How can a small protein get a grip on a surface that mixes oily side chains with charges and exposed backbone? Nonpolar groups like to be covered closely, but any polar group buried along with them gives up its water and needs a partner in return. That was the problem posed by our target, an HNH domain-containing protein from a marine sediment metagenome, and the binder facing it was a minibinder of 93 residues. Every structure and every effect on binding here came from computation, and none from experiment.

The target sequence was: MAVVDVSRAEVWAVKRDKHDKVMSDLIRCRADWKCERCNCEYPPGRRGGLECSHFYGRSKQSTRHYPDNLSSFCTGCHMHLGKVARDKYEMFIRMELGPDRFDALVQRANTVYKITKAEKEERYQHYRAQFKYMERRRKEGAIGWLDFVAWD

The binder started as: FLDSPYAATVQAGANRRHYPSRLASTEEEAIEIAREATKRFVRDAGFNADNLRFKVTSVDLERGIVDAHVIFDGLEARFRVKVGTTAEALAEQ

Co-folded model of the target and the binder:
Amino acid sequence: MAVVDVSRAEVWAVKRDKHDKVMSDLIRCRADWKCERCNCEYPPGRRGGLECSHFYGRSKQSTRHYPDNLSSFCTGCHMHLGKVARDKYEMFIRMELGPDRFDALVQRANTVYKITKAEKEERYQHYRAQFKYMERRRKEGAIGWLDFVAWD
Amino acid sequence: FLDSPYAATVQAGANRRHYPSRLASTEEEAIEIAREATKRFVRDAGFNADNLRFKVTSVDLERGIVDAHVIFDGLEARFRVKVGTTAEALAEQ
Repeated sequence: MAVVDVSRAEVWAVKRDKHDKVMSDLIRCRADWKCERCNCEYPPGRRGGLECSHFYGRSKQSTRHYPDNLSSFCTGCHMHLGKVARDKYEMFIRMELGPDRFDALVQRANTVYKITKAEKEERYQHYRAQFKYMERRRKEGAIGWLDFVAWD
Repeated sequence: FLDSPYAATVQAGANRRHYPSRLASTEEEAIEIAREATKRFVRDAGFNADNLRFKVTSVDLERGIVDAHVIFDGLEARFRVKVGTTAEALAEQ
């Protein structure tokens, strides 16, 4: 059988897993299913158009599932900040975190990060529980930004 | 003076700051107080607020909440401002 050439950059991209998916749901729900930049509103759930954006990319494990590294952006704002206006992305994150939390994010991004399989599962269950609680708050009529507890 | 009705609290994302402020009795006052506090927040964060546009998306005077889409210094973001109200100040007496 002839093997089709699949040695493209897309084949080597960091694949999304269940941990990324729960963080995406949580982060988009935290922002009340709205883009944090343009304020456009989207249906709850995985309906498309609203994305969980990583300031430090998903290949950097220390920040991959760290809430201060994550933002809710519509596809257009995500593309704009990620591709066209990277300097504006940093300015945006500095504004939304403030200096102390931004400095902590930078320091965490530079940390050698080692986590066991058991710890990964514990973190996943923590954020899954946080999302279930947040969904309940939304069904009860909570609006706007909803904080949650980082696993850390 | 934290959580005092004589403070406006500005929030963008996780960043939350408190500013001494007068009380609002009307939606118009709440909006003006919110705009003023937002300009301070933006300047404190290191950005230019001279041409800041404060586009109100909702006001809840009973709770003292002003939500806005704010444009400044080449950025835009969703802001929420909690303003103190005269009703709150009277209830604390």

In the starting model, the target's Met95 sat on a helix, surrounded by the binder's Ala12, Phe41, Phe47, Phe72 and Phe79. Nearby, the binder's Leu75 lay against target Lys88 and Met91. On one side, binder Ala14 and Asn15 formed backbone hydrogen bonds with target Glu96, and binder Arg16 reached target Asp147. On another, binder His69, Glu76 and Arg78 met the target loop running from Lys34 to Asn39. Each variant was compared with the parent sequence, meaning the best design up to that point.

With F72Y, predicted binding held steady against the parent sequence. Phe72, on the binder's fourth strand, rested against the target's Met95, and tyrosine did the same. Binder Gly13 and Gly74 picked up backbone hydrogen bonds to target Glu96 and Lys88, and binder Ala45 met Met95, but these brought no net advantage. The ring appeared to do the work, with or without a hydroxyl, and phenylalanine stayed.

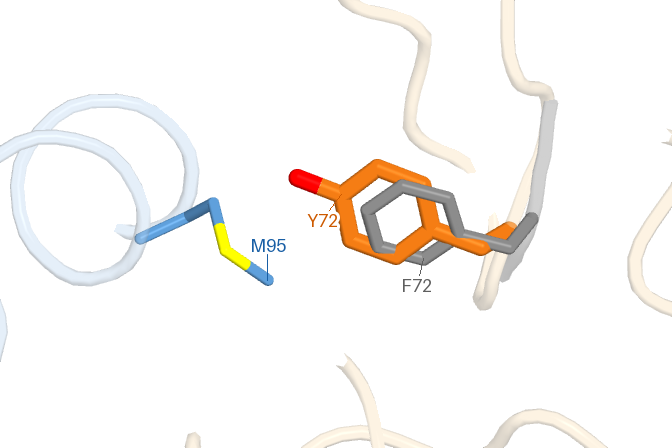
F72Y beside the target's Met95, with the old side chain in gray, the new one in orange and target residues in blue. In every panel, a dashed line is a polar contact in that particular model; a bond that most other predictions lack is treated as absent in the text.

The A12R variant underperformed the parent sequence in the prediction. Ala12, on the binder's first strand, touched target Met95. Arginine kept that contact and added a salt bridge to target Glu96 and a hydrogen bond to the backbone of Glu36. Elsewhere, though, binder Arg16 lost its salt bridge to Asp147 and binder Phe41 came away from Met95. Accommodating so long a side chain probably disturbed its neighbors, and the mutation was dropped.

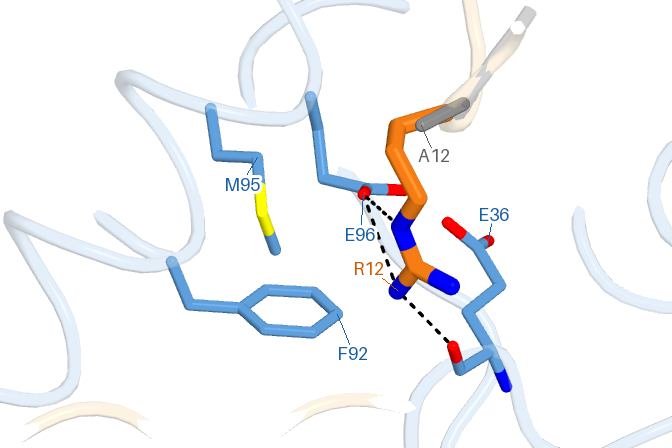
A12R with the target's Glu36, Phe92, Met95 and Glu96.

Relative to the parent sequence, L75K seemed to strongly disfavor the modelled complex. Leu75, on the binder's fifth strand, had covered target Lys88 and Met91. With lysine there, the binder could not be placed reliably, so there were no new contacts to read. A plausible explanation was that a positive charge suited neither the methionine nor the target's own lysine.

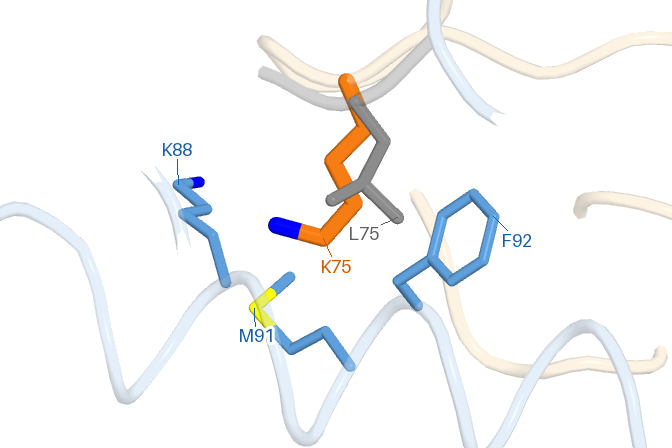
L75K laid onto the earlier design's pose, with the target's Lys88, Met91 and Phe92.

The calculation classed E76V as strongly affinity-reducing. Next along the same binder strand, Glu76 had both leaned on target Arg37 and formed a salt bridge with it. Valine still touched the arginine but offered no charge, and a new contact between binder Leu75 and target Phe92 did not make up the difference. This suggested that the charge pairing was what made the position valuable.

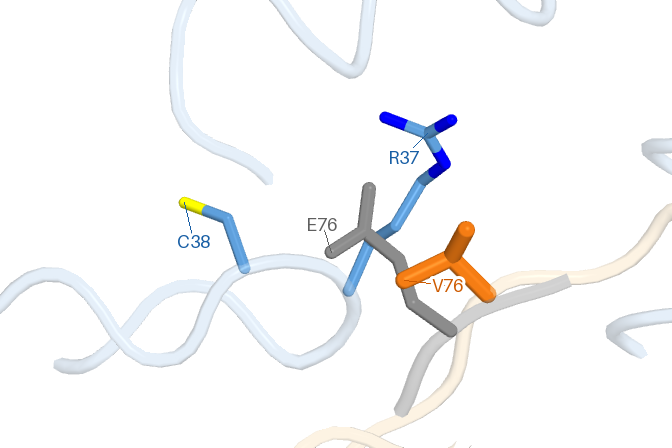
E76V with the target's Arg37 and Cys38.

Predicted affinity for the A12G variant went down sharply. The mutation removed the methyl group that the binder had set against target Met95, and no dependable arrangement of the complex emerged. Glycine also gives a backbone more freedom, so the cost may have come from a looser first strand as well as from the missing contact.

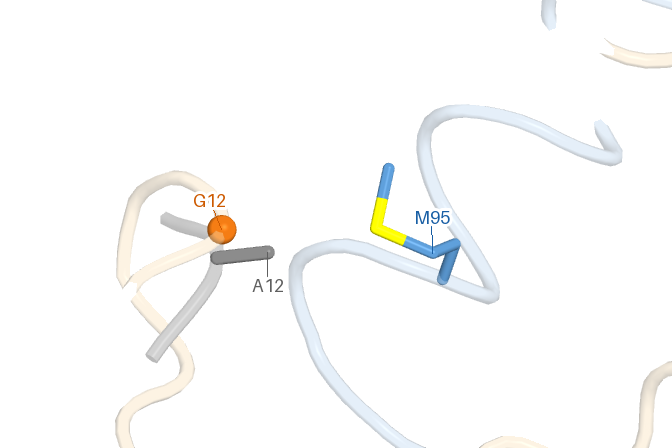
A12G beside the target's Met95.

N15R amounted to a large setback for predicted binding. Asn15, on the binder's second strand, had hydrogen-bonded to the backbone of target Met95, paired its own backbone with that of Glu96, and nestled against Glu96 and Leu97. The arginine variant gave no trustworthy model of the complex. Asparagine holds its amide close to the main chain, and a much longer, charged group presumably could not reproduce that short-range fit.

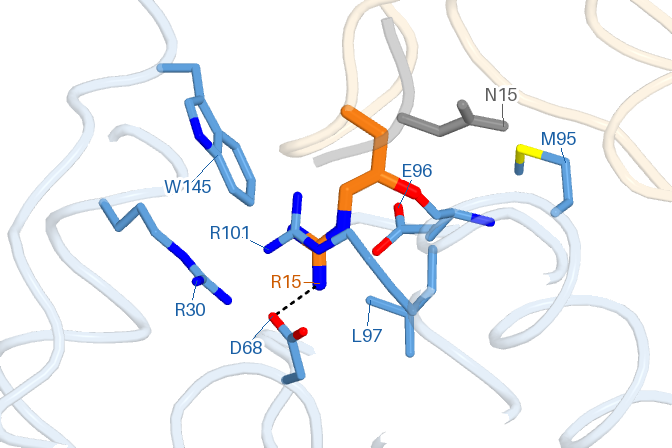
N15R with the target's Arg30, Asp68, Met95, Glu96, Leu97, Arg101 and Trp145.

With G13N, computed binding deteriorated severely. Gly13, in the binder loop between the first two strands, only grazed target Glu96 and Trp145, yet with asparagine its placement on the target became uncertain. Those faint contacts hardly explained such a loss. Perhaps there was no room for a side chain, or the turn needed a backbone shape that glycine adopts most easily.

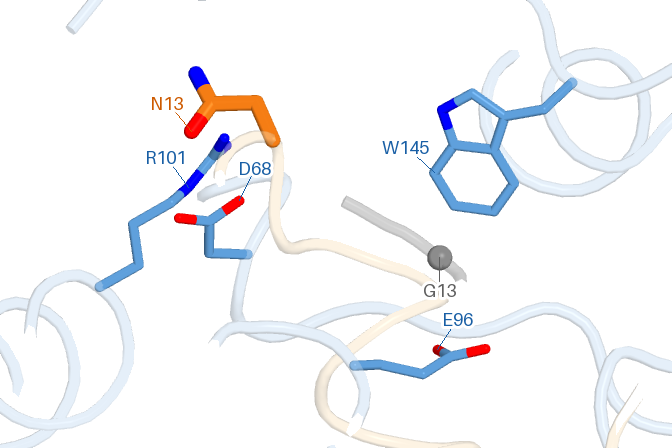
G13N superimposed on the earlier design's pose, with the target's Asp68, Glu96, Arg101 and Trp145.

The A12S variant fell short of the parent sequence in predicted binding. Serine preserved alanine's contact with target Met95 and added a hydrogen bond to Glu96, as did the backbone of binder Gly13. Why would extra hydrogen bonds fail to help? A hydroxyl beside methionine may have cost more in lost hydration than it recovered. Together with arginine and glycine, serine suggested that binder position 12 preferred a side chain that was small and nonpolar.

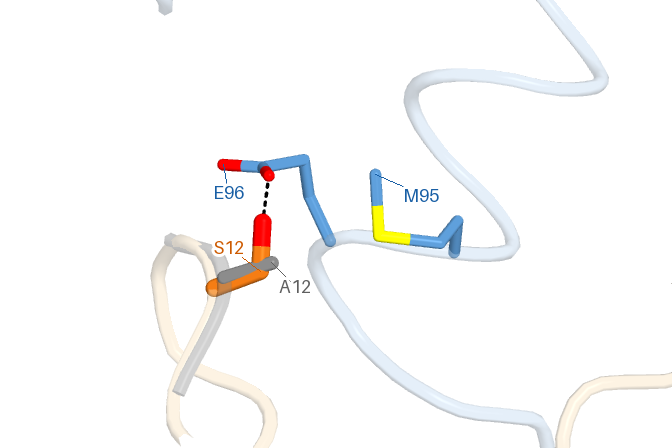
A12S with the target's Met95 and Glu96.

R16A seemed to disfavor complex formation in the model. Arg16, on the binder's second strand, had formed a salt bridge with target Asp147, whereas alanine made no lasting contact with the target. Binder Ala77 and Arg80 gained contacts with target Phe92 and Ile143, but these apparently did not replace the ion pair. The parent sequence kept its arginine.

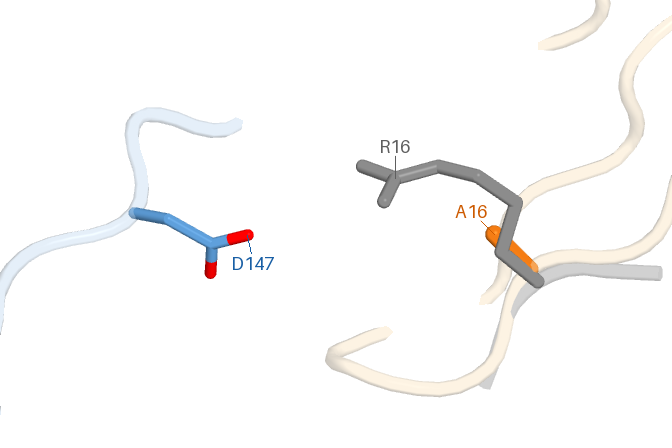
R16A with the target's Asp147.

F72V came out as affinity-reducing in the calculation. Where the binder's phenylalanine had pressed against target Met95, valine only brushed it. Binder Val42 met Met95 and Leu75 met target Phe92, but binder Glu76 lost its hold on target Arg37, salt bridge included. Since tyrosine had been tolerated here, the position probably needed the reach and broad face of an aromatic ring.

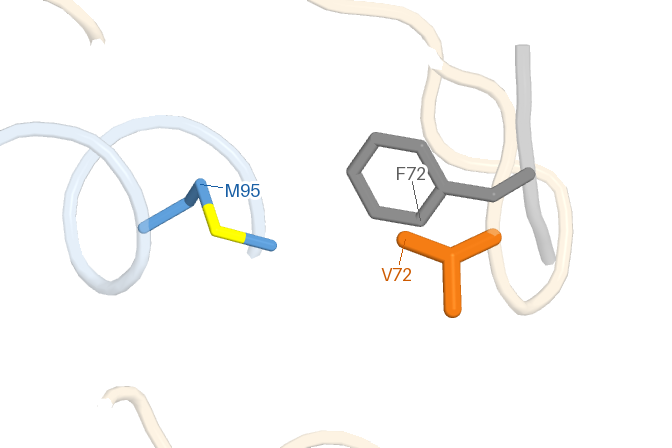
F72V beside the target's Met95.

Predicted affinity for the F79M variant went down. Phe79, on the binder's fifth strand, was another of the rings around target Met95. Methionine maintained that contact, but binder Phe41 lost its own. A flexible chain may have supported the surrounding cluster less well than a rigid ring, even though both were nonpolar, so phenylalanine remained.

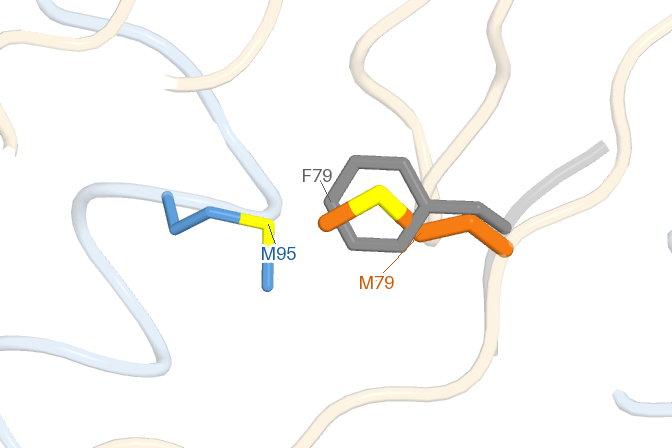
F79M beside the target's Met95.

For L75I, the prediction was an improvement. Isoleucine covered target Lys88 and Met91 just as leucine had, and binder Ala77 now met target Phe92. Isoleucine branches close to the backbone and is well suited to strands, so it may have steadied this stretch while keeping the nonpolar character that lysine had lacked. This variant became the parent sequence.

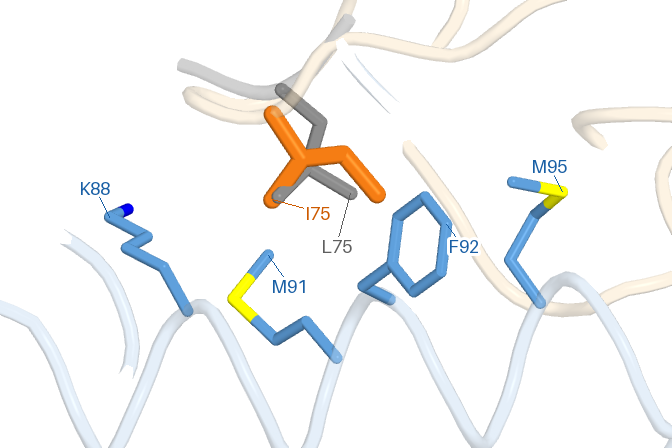
L75I with the target's Lys88, Met91, Phe92 and Met95.

With I71R, modelled binding improved over that new parent sequence. Position 71 lay on the binder's fourth strand, and neither isoleucine nor arginine made a persistent contact with the target, so the contacts did not explain the gain. An effect on the binder's own surface or fold was possible, but remained a guess. The mutation was carried forward with L75I.

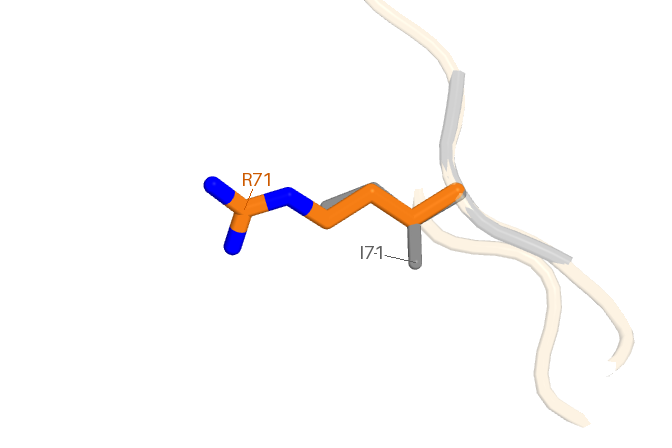
I71R, with no target residue close enough to be drawn.

The F47Q variant was predicted to underperform the parent sequence. From a binder loop, Phe47 had spanned target Met91 and Met95, and glutamine reached only Met91. Binder Ala12 also lost Met95, Asp73 lost Met91, and Gln11 lost target Trp145, against new contacts with target Gly98 and Ala31. A polar amide was probably a poor replacement for a ring covering both methionines, and it was not kept.

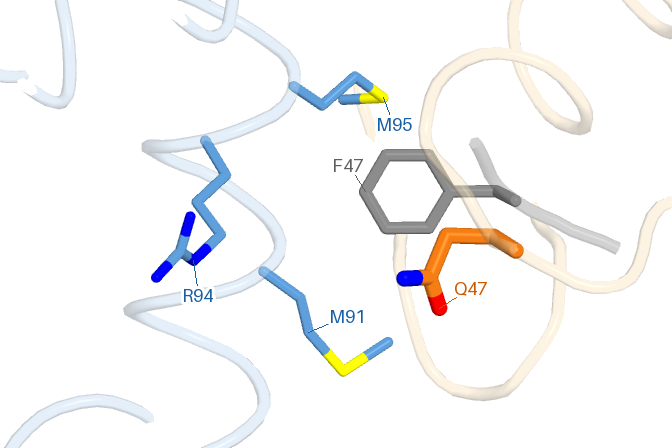
F47Q with the target's Met91, Arg94 and Met95.

Relative to the parent sequence, A45Q seemed to favor the computed complex. Ala45, on the binder's first helix, had no sustained contact with the target, while glutamine lightly touched Arg94, Met95, Gly98 and Pro99. Binder Ile75 also gained a contact with Met95, although Gln11 left target Trp145. Glutamine may have extended the rim of the interface, where its amide could stay hydrated, but such light contacts made that reading tentative. It joined the parent sequence.

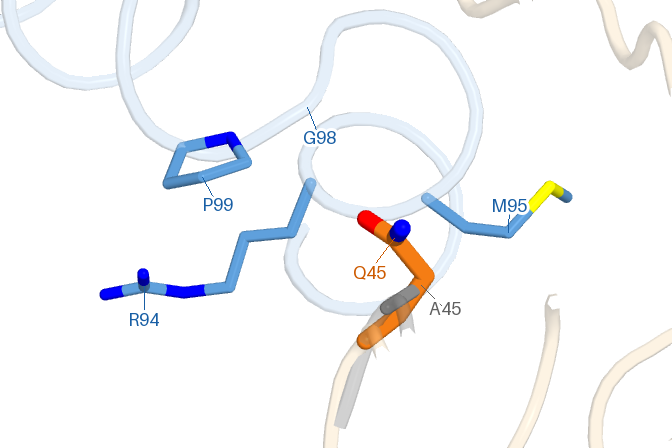
A45Q with the target's Arg94, Met95, Gly98 and Pro99.

D73R was classed as strongly affinity-reducing by the prediction. Asp73, in the binder loop between the fourth and fifth strands, made a backbone hydrogen bond to target Lys88 and touched Met91. Arginine retained the hydrogen bond but lost Met91, and binder Phe72 and Ile75 both came off Met95. Reversing the charge near a target lysine may have shifted the turn and its nonpolar neighbors with it. Aspartate stayed.

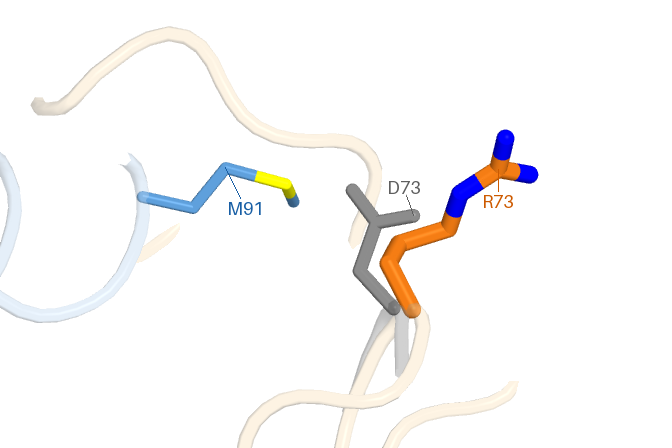
D73R beside the target's Met91.

Predicted affinity for the A77F variant fell steeply. Ala77, on the binder's fifth strand, touched target Phe92, and phenylalanine reached Met91 and Met95 as well. Binder Val42 and Gln45 also settled against Met95, and Phe47 against target Arg94. However, binder Ala12 lost Met95, and binder His69 lost both its hydrogen bond to the Arg37 backbone and its contact with Cys38. The ring probably acted as a wedge, gaining surface on the target helix at the expense of the target loop. It was not retained.

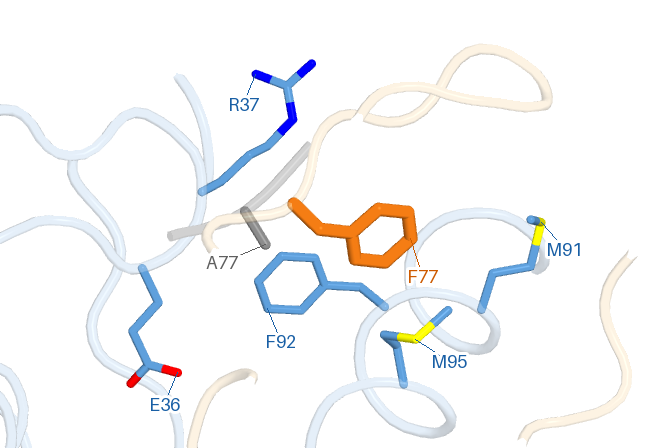
A77F with the target's Glu36, Arg37, Met91, Phe92 and Met95.

The best design overall therefore carried A45Q, I71R and L75I. It was predicted to bind far better than the starting design, and its interface was modelled with confidence.

Its sequence was: FLDSPYAATVQAGANRRHYPSRLASTEEEAIEIAREATKRFVRDQGFNADNLRFKVTSVDLERGIVDAHVRFDGIEARFRVKVGTTAEALAEQ

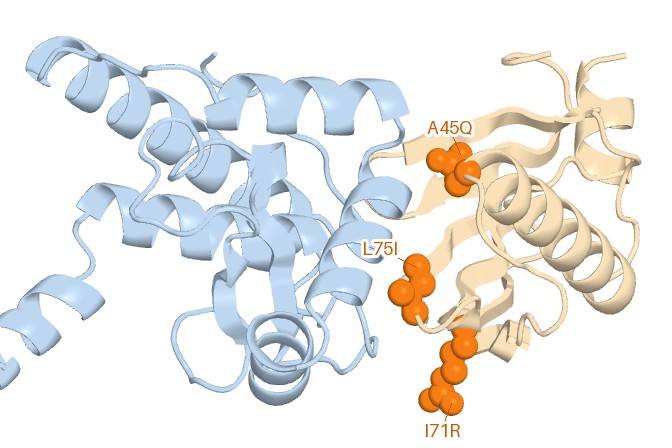
The whole final complex, with the target in pale blue, the binder in pale orange and the side chains that differ from the start as orange spheres.

So what did this target want from a binder? The predictions favored a snug nonpolar enclosure around target Met95, extending to Met91 and Phe92. On the binder, that meant phenylalanine at 47 and 79, an aromatic ring at 72, isoleucine at 75, and small alanines at 12 and 77. Phe41 belonged to the same cluster but was never varied. Around this core, they favored binder Glu76 paired with target Arg37, Arg16 paired with Asp147, Asn15 against the backbone of Met95 and Glu96, and Gly13 and Asp73 in the loops. Glutamine at 45 and arginine at 71 were also preferred, for less certain reasons.

The predictions argued against positive charges at binder positions 73 and 75 near target Lys88, against giving up either salt bridge, and against replacing the core rings with smaller or polar groups. They also argued against adding bulk at 12, 13, 15 or 77, since new contacts, where they appeared, did not make up for a disturbed fit.